User: The target is a Knr4/Smi1-like domain-containing protein from an unclassified Chryseobacterium.

Target sequence: MKKVIFINKGLNNEDIKAVKCVDDKYMLLSYFVGQFRFLDDIQEVIDDLENVKNGLQTWGDIIYPLGNNWDIGYGNGSLDVENNVAYFLTGNKYNKSFKIPIQEFIDIMKDWKVFMT

Starting minibinder: MTDEEEQAVTAVLLIAFRARASGDPGEKARLMAEIKRRLEQFPIEVRHLATQQVRQILGIRAR

Folding the sequences together gives this model.
């Protein structure tokens, strides 16, 4: 069962695309995925997640020393990836915490890249 | 999303297009402030959706 869907709104001769969660409990996932609006940024997230999955880097390696920050910051939440699980941890009362397998997360990011192409 | 919510989101996106097209820093700042004010009035689910779309129009990167 999908956790997010991709929508396209045509306006002013432009395709304005977005990620919507199918259930409010996955709102942090939709927010994280949909913040990446450029194909190279989407691909960077995919590469980082695959490196973590394959044991080539830890999530800490990506966030801290490389300067990349995939946190859902500004009080909305955070993303922690450990033991092939992506933990979406809420920072406020509007969103819920949840976890998904890292491969499911990678697949969603790949599908988002295709949709944005 | 209700028809009223969709119309309100569309109005915000049109303001984002005007802000993108503006060459006047003062006008751009006022339009950006108006966008923020309108987004904050939306229910959380609508706000998250509209924010994605505004960021696309304005070319804002996540980082």
């Amino acid at each position: 069962m999908k956790k997010v869907i991709f929508i396209n709104k045509g306006l002013n001769n432009e395709d304005i695309k977005a990620v919507k969660c199918v259930d409010d409990k996955y709102m942090l996932l939709s927010y994280f995925v949909g913040q990446f609006r450029f194909l190279d940024d989407i691909q960077e997230v995919i590469d980082d997640l695959e490196n973590v999955k394959n044991g080539l880097q830890t999530w800490g390696d990506i966030i801290y020393p490389l300067g990349n920050n995939w946190d859902i910051g500004y009080g909305n939440g955070s993303l922690d990836v450990e033991n092939n699980v992506a933990y979406f941890l809420t920072g406020n009362k509007y969103n819920k915490s949840f976890k998904i397998p890292i491969q499911e997360f990678i697949d969603i990011m790949k599908d988002w890249k295709v949709f944005m192409t | 999303m209700t028809d009223e919510e969709e119309q309100a989101v569309t109005a915000v996106l049109l303001i984002a297009f005007r802000a993108r097209a503006s060459g006047d820093p003062g006008e751009k700042a006022r339009l950006m402030a108006e966008i923020k004010r309108r987004l904050e009035q939306f229910p959380i689910e609508v706000r998250h959706l509209a924010t994605q779309q505004v960021r696309q129009i304005l070319g804002i990167r996540a980082r």

All structures and binding outcomes here are computed predictions, not laboratory measurements.

Binder Leu13, in helix 1, rests against target Lys9 and Leu11. How does L13P alter recognition of the target?

Model: Predicted recognition worsens sharply, and no reliable binding pose emerges. Proline probably distorts the helix while also removing leucine's packing. The starting design stays.

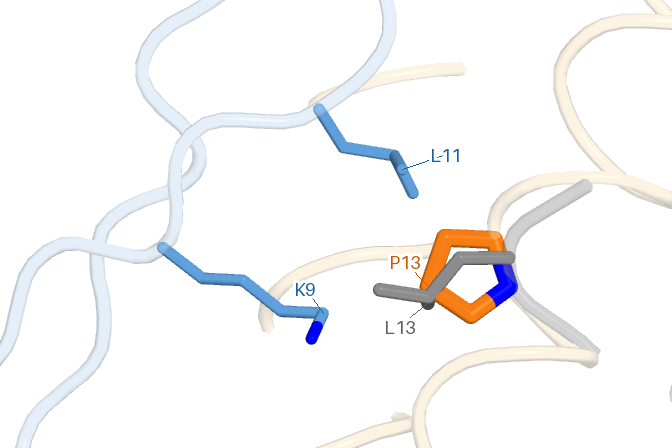
L13P is overlaid on the earlier pose, with the old side chain gray, the new one orange, and target Lys9 and Leu11 blue. These views use one predicted model apiece and draw its polar contacts as dashes; some don't hold up in repeat predictions, and the text doesn't count them.

User: Binder Arg55, in helix 3, only grazes target Tyr31 and Gln35. How is binding affected by R55F?

Model: Very positively, according to the prediction. Phe55 just brushes target Arg37 and Tyr74, and binder Leu49 loses contact with target Ile7, so the contacts do not explain the gain. Removing a positive charge near target Arg37 may help. R55F is carried forward.

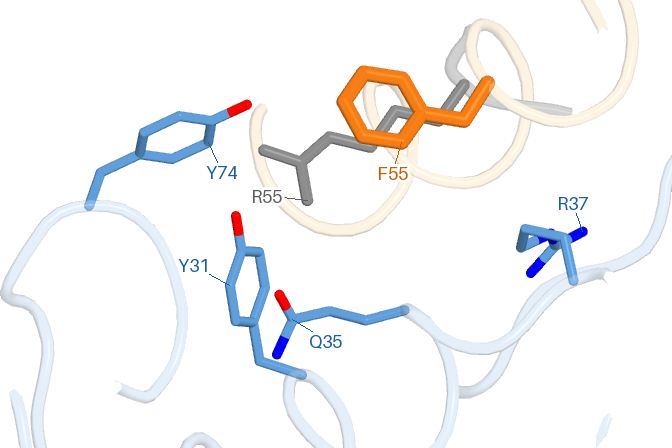
R55F is shown with target Tyr31, Gln35, Arg37 and Tyr74.

User: Binder Ile44, in helix 3, touches target Met27. What is expected of I44V relative to the best design so far?

Model: Binding is likely comparable. Valine still meets target Met27 and also touches Tyr94, suggesting that a smaller branched side chain suffices. Ile44 stays.

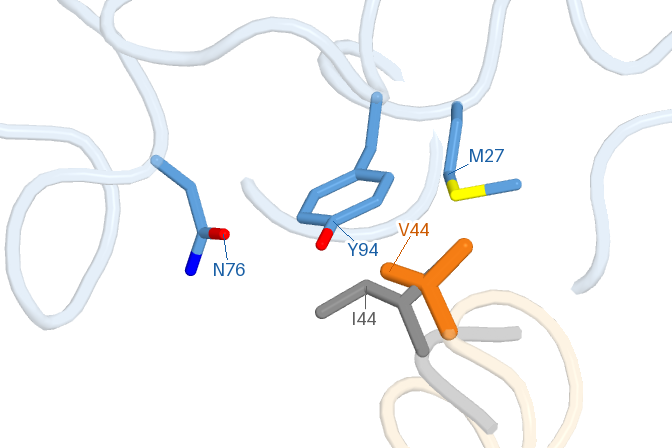
I44V is shown with target Met27, Asn76 and Tyr94.

User: Binder Glu45, in helix 3, lies against target Met27 and near the similarly charged Asp24. How does E45M alter recognition?

Model: Predicted recognition is essentially unchanged. Methionine contacts target Cys21, Asp24 and Met27 and removes the pairing of negative charges, so that repulsion may cost little. Glu45 stays.

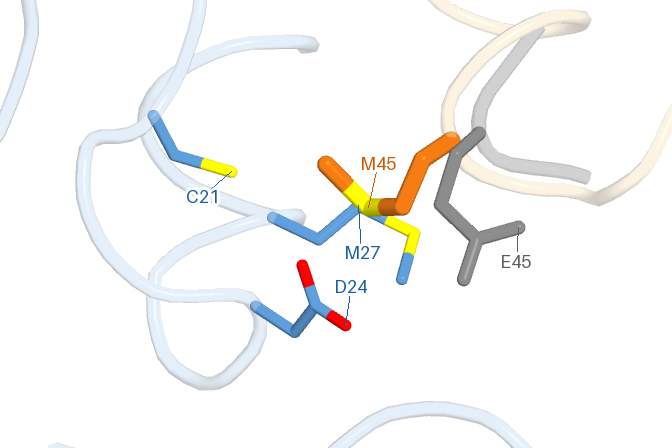
E45M is shown with target Cys21, Asp24 and Met27.

User: Binder Gln52, in helix 3, nestles against target Ala18, Val19 and Gly34, hydrogen bonding to the Val19 backbone and to Arg37. How is binding affected by Q52L?

Model: Very negatively in the prediction, which finds no dependable pose. Leucine's side chain cannot form hydrogen bonds, probably leaving the target's polar groups without a partner. Gln52 stays.

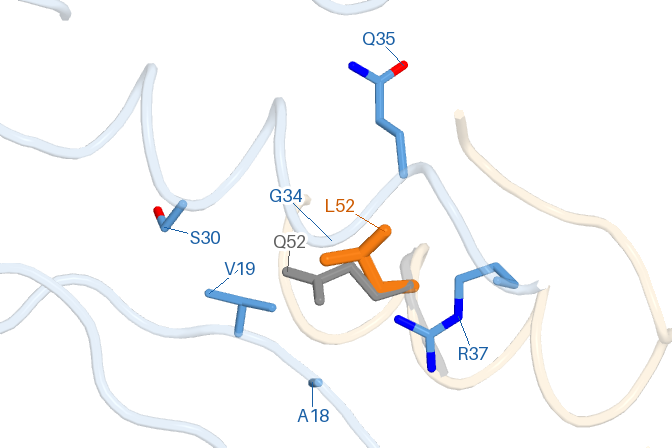
Q52L is overlaid on the earlier pose beside target Ala18, Val19, Gly34 and Arg37.

User: Binder Arg20, in helix 1, forms a salt bridge with target Glu14. Report the expected outcome of R20Q against the best design so far.

Model: Binding is likely much impaired. The shorter, neutral glutamine makes no consistent contact with the target, which suggests that the charge pair is an important anchor. Arg20 stays.

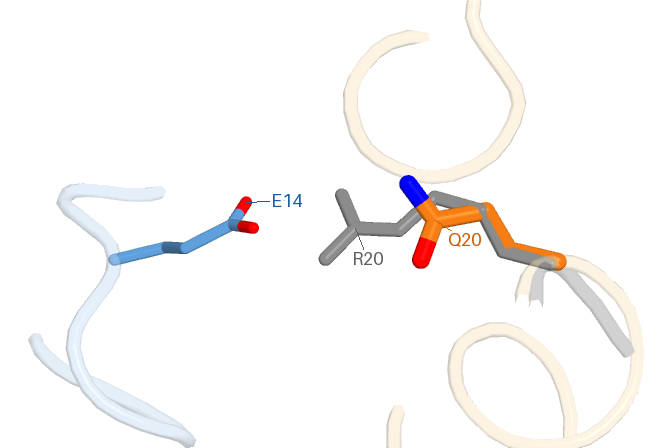
R20Q is shown with target Glu14.

User: Binder Gln52 hydrogen bonds to target Val19 and Arg37. How does Q52W alter recognition?

Model: Modelled recognition worsens greatly. Tryptophan lies against target Tyr31, Gly34 and Gln35, bonding to the Tyr31 backbone instead. Other contacts shift: binder Ile44 trades target Met27 for Tyr94, and binder Leu13 leaves target Lys9. The bulky ring seems to displace the binder, and the substitution is dropped.

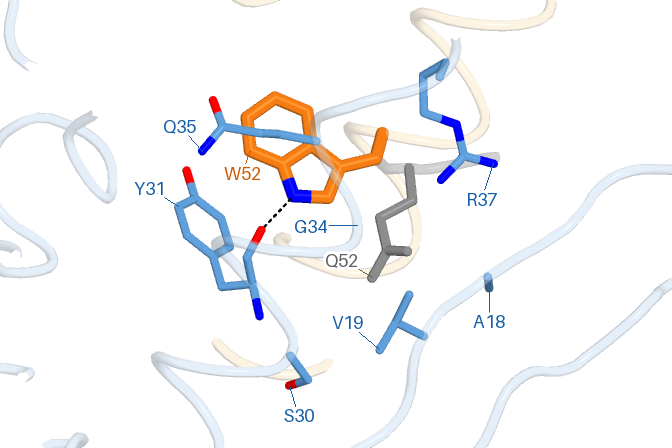
Q52W is shown with target Val19, Tyr31, Gly34, Gln35 and Arg37.

User: Binder Leu49, in helix 3, currently touches target Ala18. How is binding affected by L49M?

Model: Negatively, as modelled. Methionine still touches target Ala18, but binder Gln52 loses its packing against target Val19. The longer, flexible chain may unsettle that neighbour without adding anything. Leu49 stays.

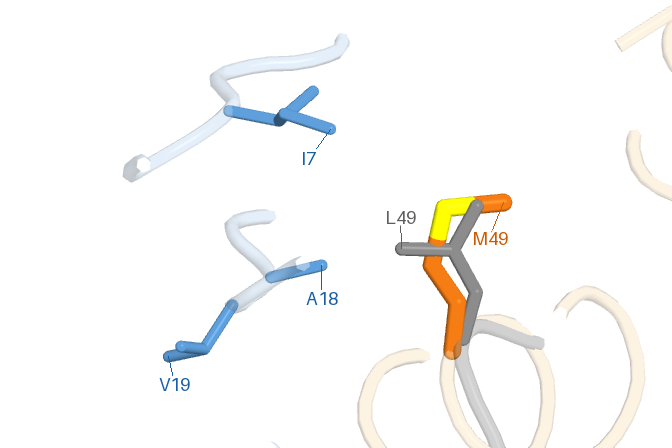
L49M is shown with target Ile7, Ala18 and Val19.

User: Q52M replaces the binder amide that bonds to target Val19 and Arg37. What is expected relative to the best design so far?

Model: Binding is likely far weaker, and the pose is uncertain. Methionine offers similar reach without the amide, so size alone appears insufficient. Gln52 stays.

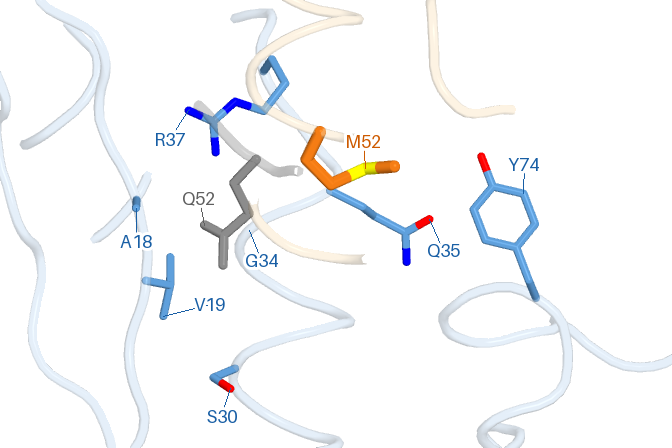
Q52M is shown with target Ala18, Val19, Gly34 and Arg37.

User: Binder Arg63, in the terminal loop, makes a salt bridge with target Glu44. How does R63Y alter recognition?

Model: Predicted recognition stays about the same. Tyrosine rests on target Phe36 and hydrogen bonds to Asp41. These contacts may offset the lost bridge, or the chain end may simply contribute little. Arg63 stays.

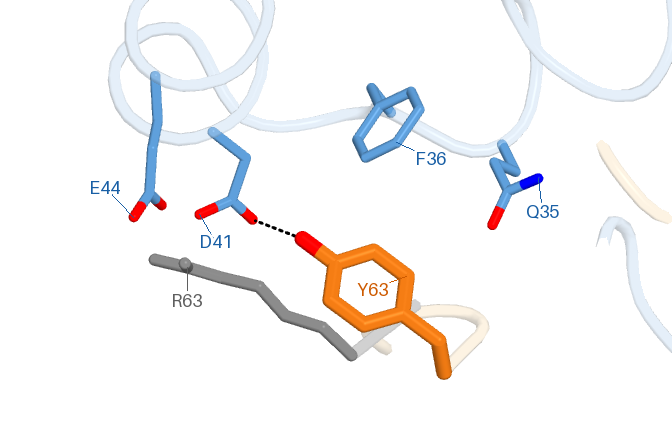
R63Y is shown with target Phe36, Asp41 and Glu44.

User: Binder Leu49 sits against target Ala18. How is binding affected by L49I?

Model: Positively, in the prediction. Isoleucine contacts target Ile7 and Lys20. Binder His48 now packs against target Ser30 and hydrogen bonds to it and the Val19 backbone, although binder Ile44 leaves target Met27. Branching nearer the backbone may seat this stretch of helix better than leucine or methionine does. L49I joins R55F.

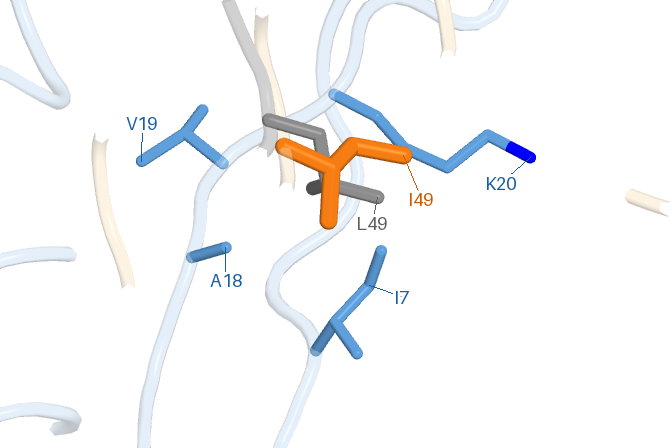
L49I is shown with target Ile7, Ala18, Val19 and Lys20.

User: Alongside those hydrogen bonds, binder His48 in helix 3 touches target Met27 and Tyr31. Report the expected outcome of H48N against the best design so far.

Model: Binding is likely comparable. Asparagine keeps the bond to target Ser30 and the packing against Met27 and Tyr31, but loses the Val19 bond. Binder Arg63 also picks up target Glu44 and Trp70. A smaller polar residue seems adequate, but His48 stays.

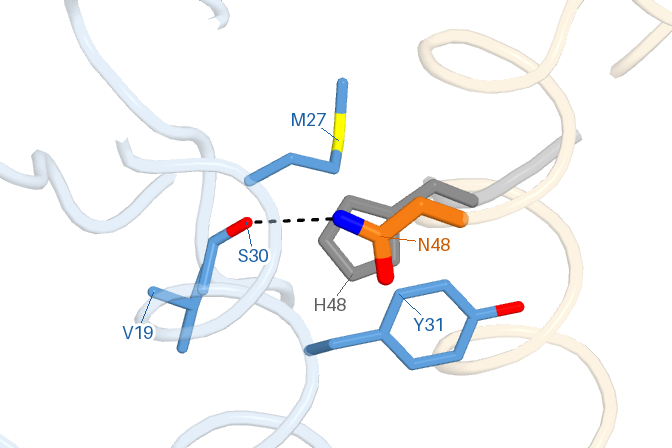
H48N is shown with target Val19, Met27, Ser30 and Tyr31.

User: Binder Gln53, in helix 3, lies on target Ile16 and Ala18. How does Q53M alter recognition?

Model: Predicted recognition improves. Methionine keeps those contacts and also reaches target Lys9. Its nonpolar chain probably suits this hydrophobic patch, including lysine's hydrocarbon stem, better than an amide with no hydrogen bond to the target. Q53M is carried forward with R55F/L49I.

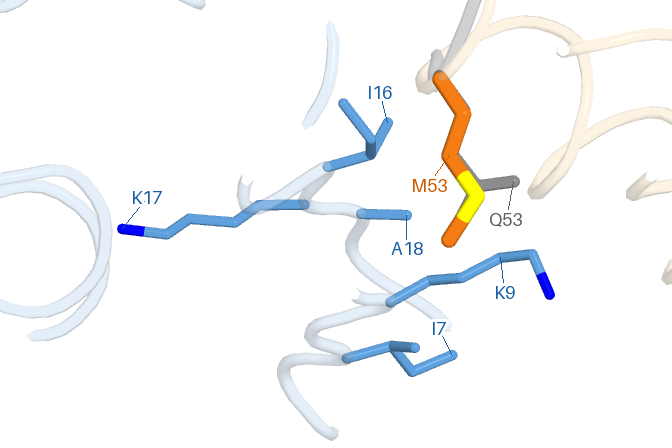
Q53M is shown with target Lys9, Ile16 and Ala18.

User: Binder Gln56, in helix 3, touches target Ile16 and hydrogen bonds to Arg37 and the backbones of Asp15 and Lys17. How is binding affected by Q56A?

Model: Negatively, as computed. Alanine only skims target Ile16 and Arg37, and binder Gln52 loses its backbone hydrogen bond to Arg37. New packing elsewhere, such as binder Phe17 against target Ile16, apparently cannot replace the polar network. Gln56 stays.

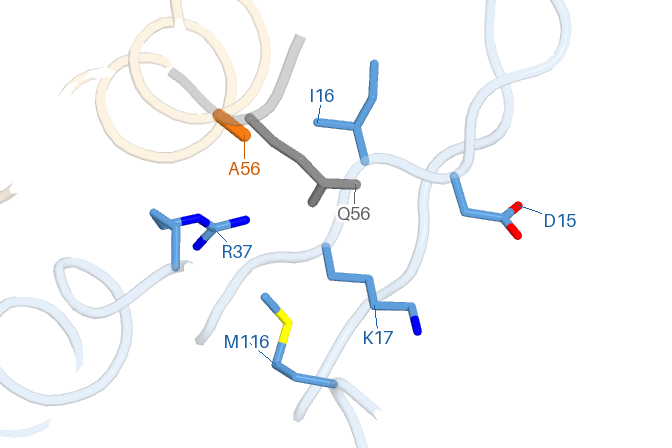
Q56A is shown with target Asp15, Ile16, Lys17 and Arg37.

User: Binder Leu13 contacts target Lys9 and Leu11. What is expected of L13F relative to the best design so far?

Model: Binding is likely much impaired. Phenylalanine touches the same residues, but binder Thr10 loses its hydrogen bond to target Lys9, binder Leu14 leaves target Leu11, and binder Gln52 loses its backbone bond to target Arg37. The larger ring may wedge the surfaces apart. Leu13 stays.

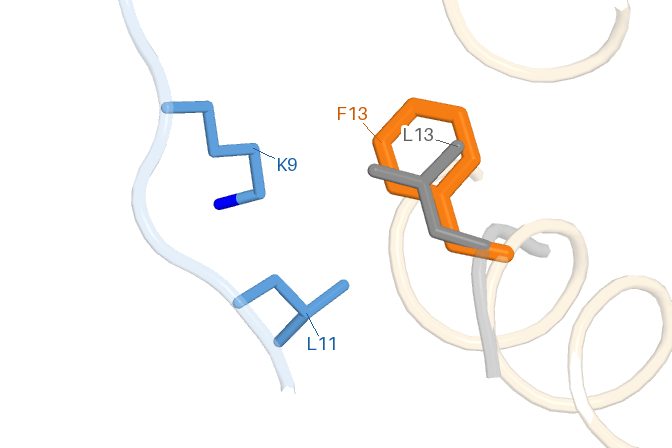
L13F is shown with target Lys9 and Leu11.

User: With Ile49 and Met53 in the binder, its Gln52 still meets target Ala18, Val19, Gly34 and Arg37. How does Q52M alter recognition in this setting?

Model: Predicted recognition again worsens sharply. Methionine lies against target Gly34 and Gln35 with no bond to Val19, and binder His48 loses its bonds to target Val19 and Ser30. The amide appears to hold neighbouring contacts in place too. Gln52 stays.

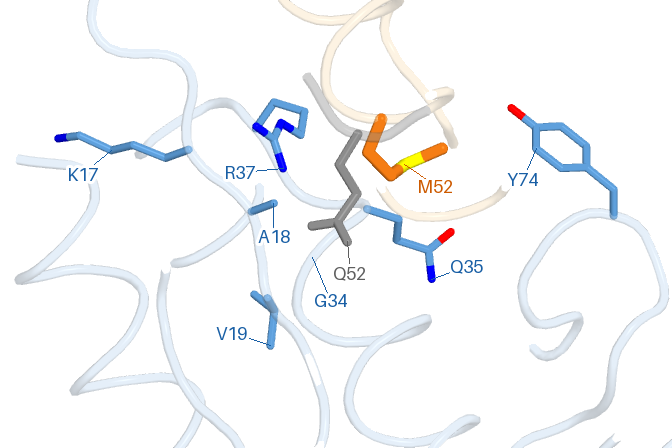
Q52M is shown with target Val19, Gly34, Gln35 and Arg37.

User: How is binding affected by Q52V, at that same binder site between target Val19 and Gly34?

Model: Very negatively, by prediction. Valine scarcely reaches target Ala18, Gly34 and Arg37, and binder His48 again loses its hydrogen bonds. Valine probably lacks both the length and the polarity this site needs. Gln52 stays.

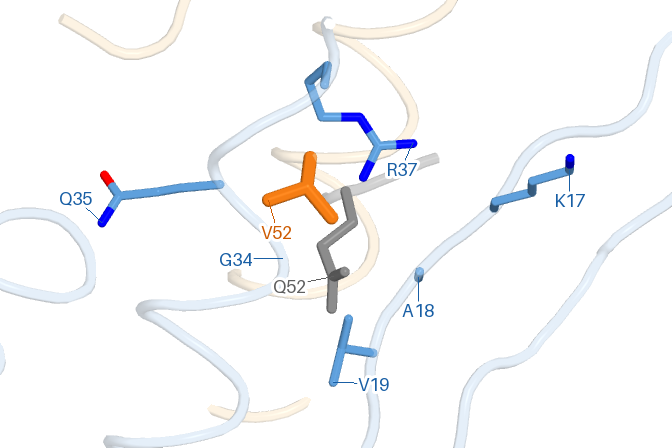
Q52V is shown with target Ala18, Val19, Gly34 and Arg37.

User: Binder Arg20 pairs with target Glu14. Report the expected outcome of R20W against the best design so far.

Model: Binding is likely far weaker, with no trustworthy pose. Like glutamine, tryptophan has no positive charge, and its bulk seemingly cannot stand in for the salt bridge. Arg20 stays.

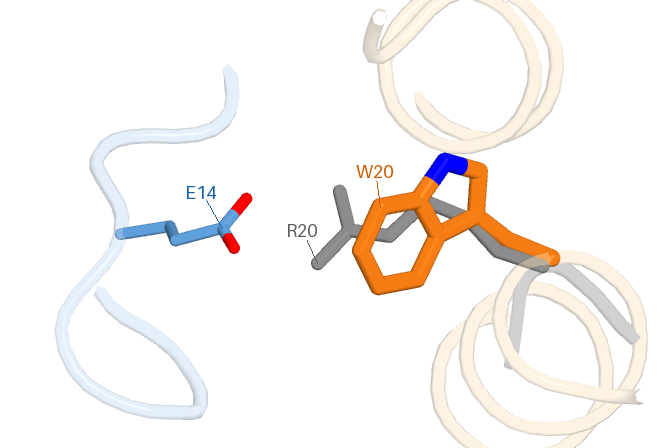
R20W is overlaid on the earlier pose beside target Glu14.

User: Which design is best overall?

Model: The design carrying L49I/Q53M/R55F, which is predicted to bind far better than the start and has a confidently modelled interface.

Its sequence: MTDEEEQAVTAVLLIAFRARASGDPGEKARLMAEIKRRLEQFPIEVRHIATQMVFQILGIRAR

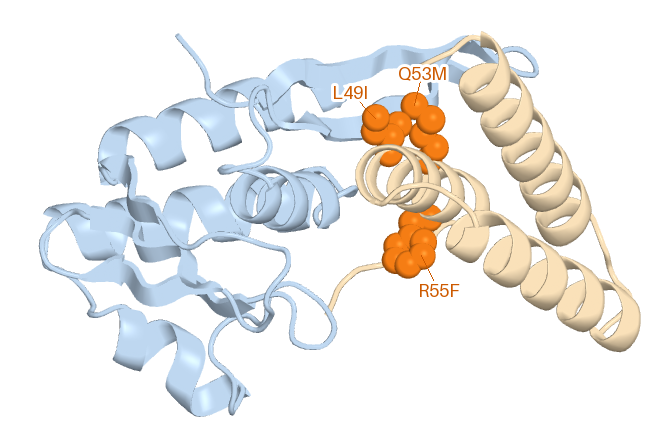
The whole complex shows the target in pale blue and the binder in pale orange, with the L49I/Q53M/R55F side chains as orange spheres.

User: What does this target want from a binder?

Model: On binder helix 3, the predictions favor glutamines at 52 and 56, which hydrogen bond to the target backbone at Asp15, Lys17 and Val19. Beside them they favor nonpolar residues: isoleucine at 49 against target Ile7 and Lys20, and methionine at 53 over target Ile16 and Ala18. Phenylalanine is strongly preferred to arginine at 55, for reasons the contacts leave unclear.

On binder helix 1, they favor leucine at 13 against target Lys9 and Leu11, and arginine at 20 to pair with target Glu14. Binder positions 44, 45, 48 and 63 each tolerate the one substitution tried, without clear benefit.

The predictions argue against proline or phenylalanine at binder position 13, losing the charge at 20, methionine at 49 and trimming 56 to alanine. Above all, they favor telling glutamines apart by their role: methionine helps at 53, where glutamine only packs, while every hydrophobic replacement tried does far worse at 52, where glutamine bonds to the target backbone.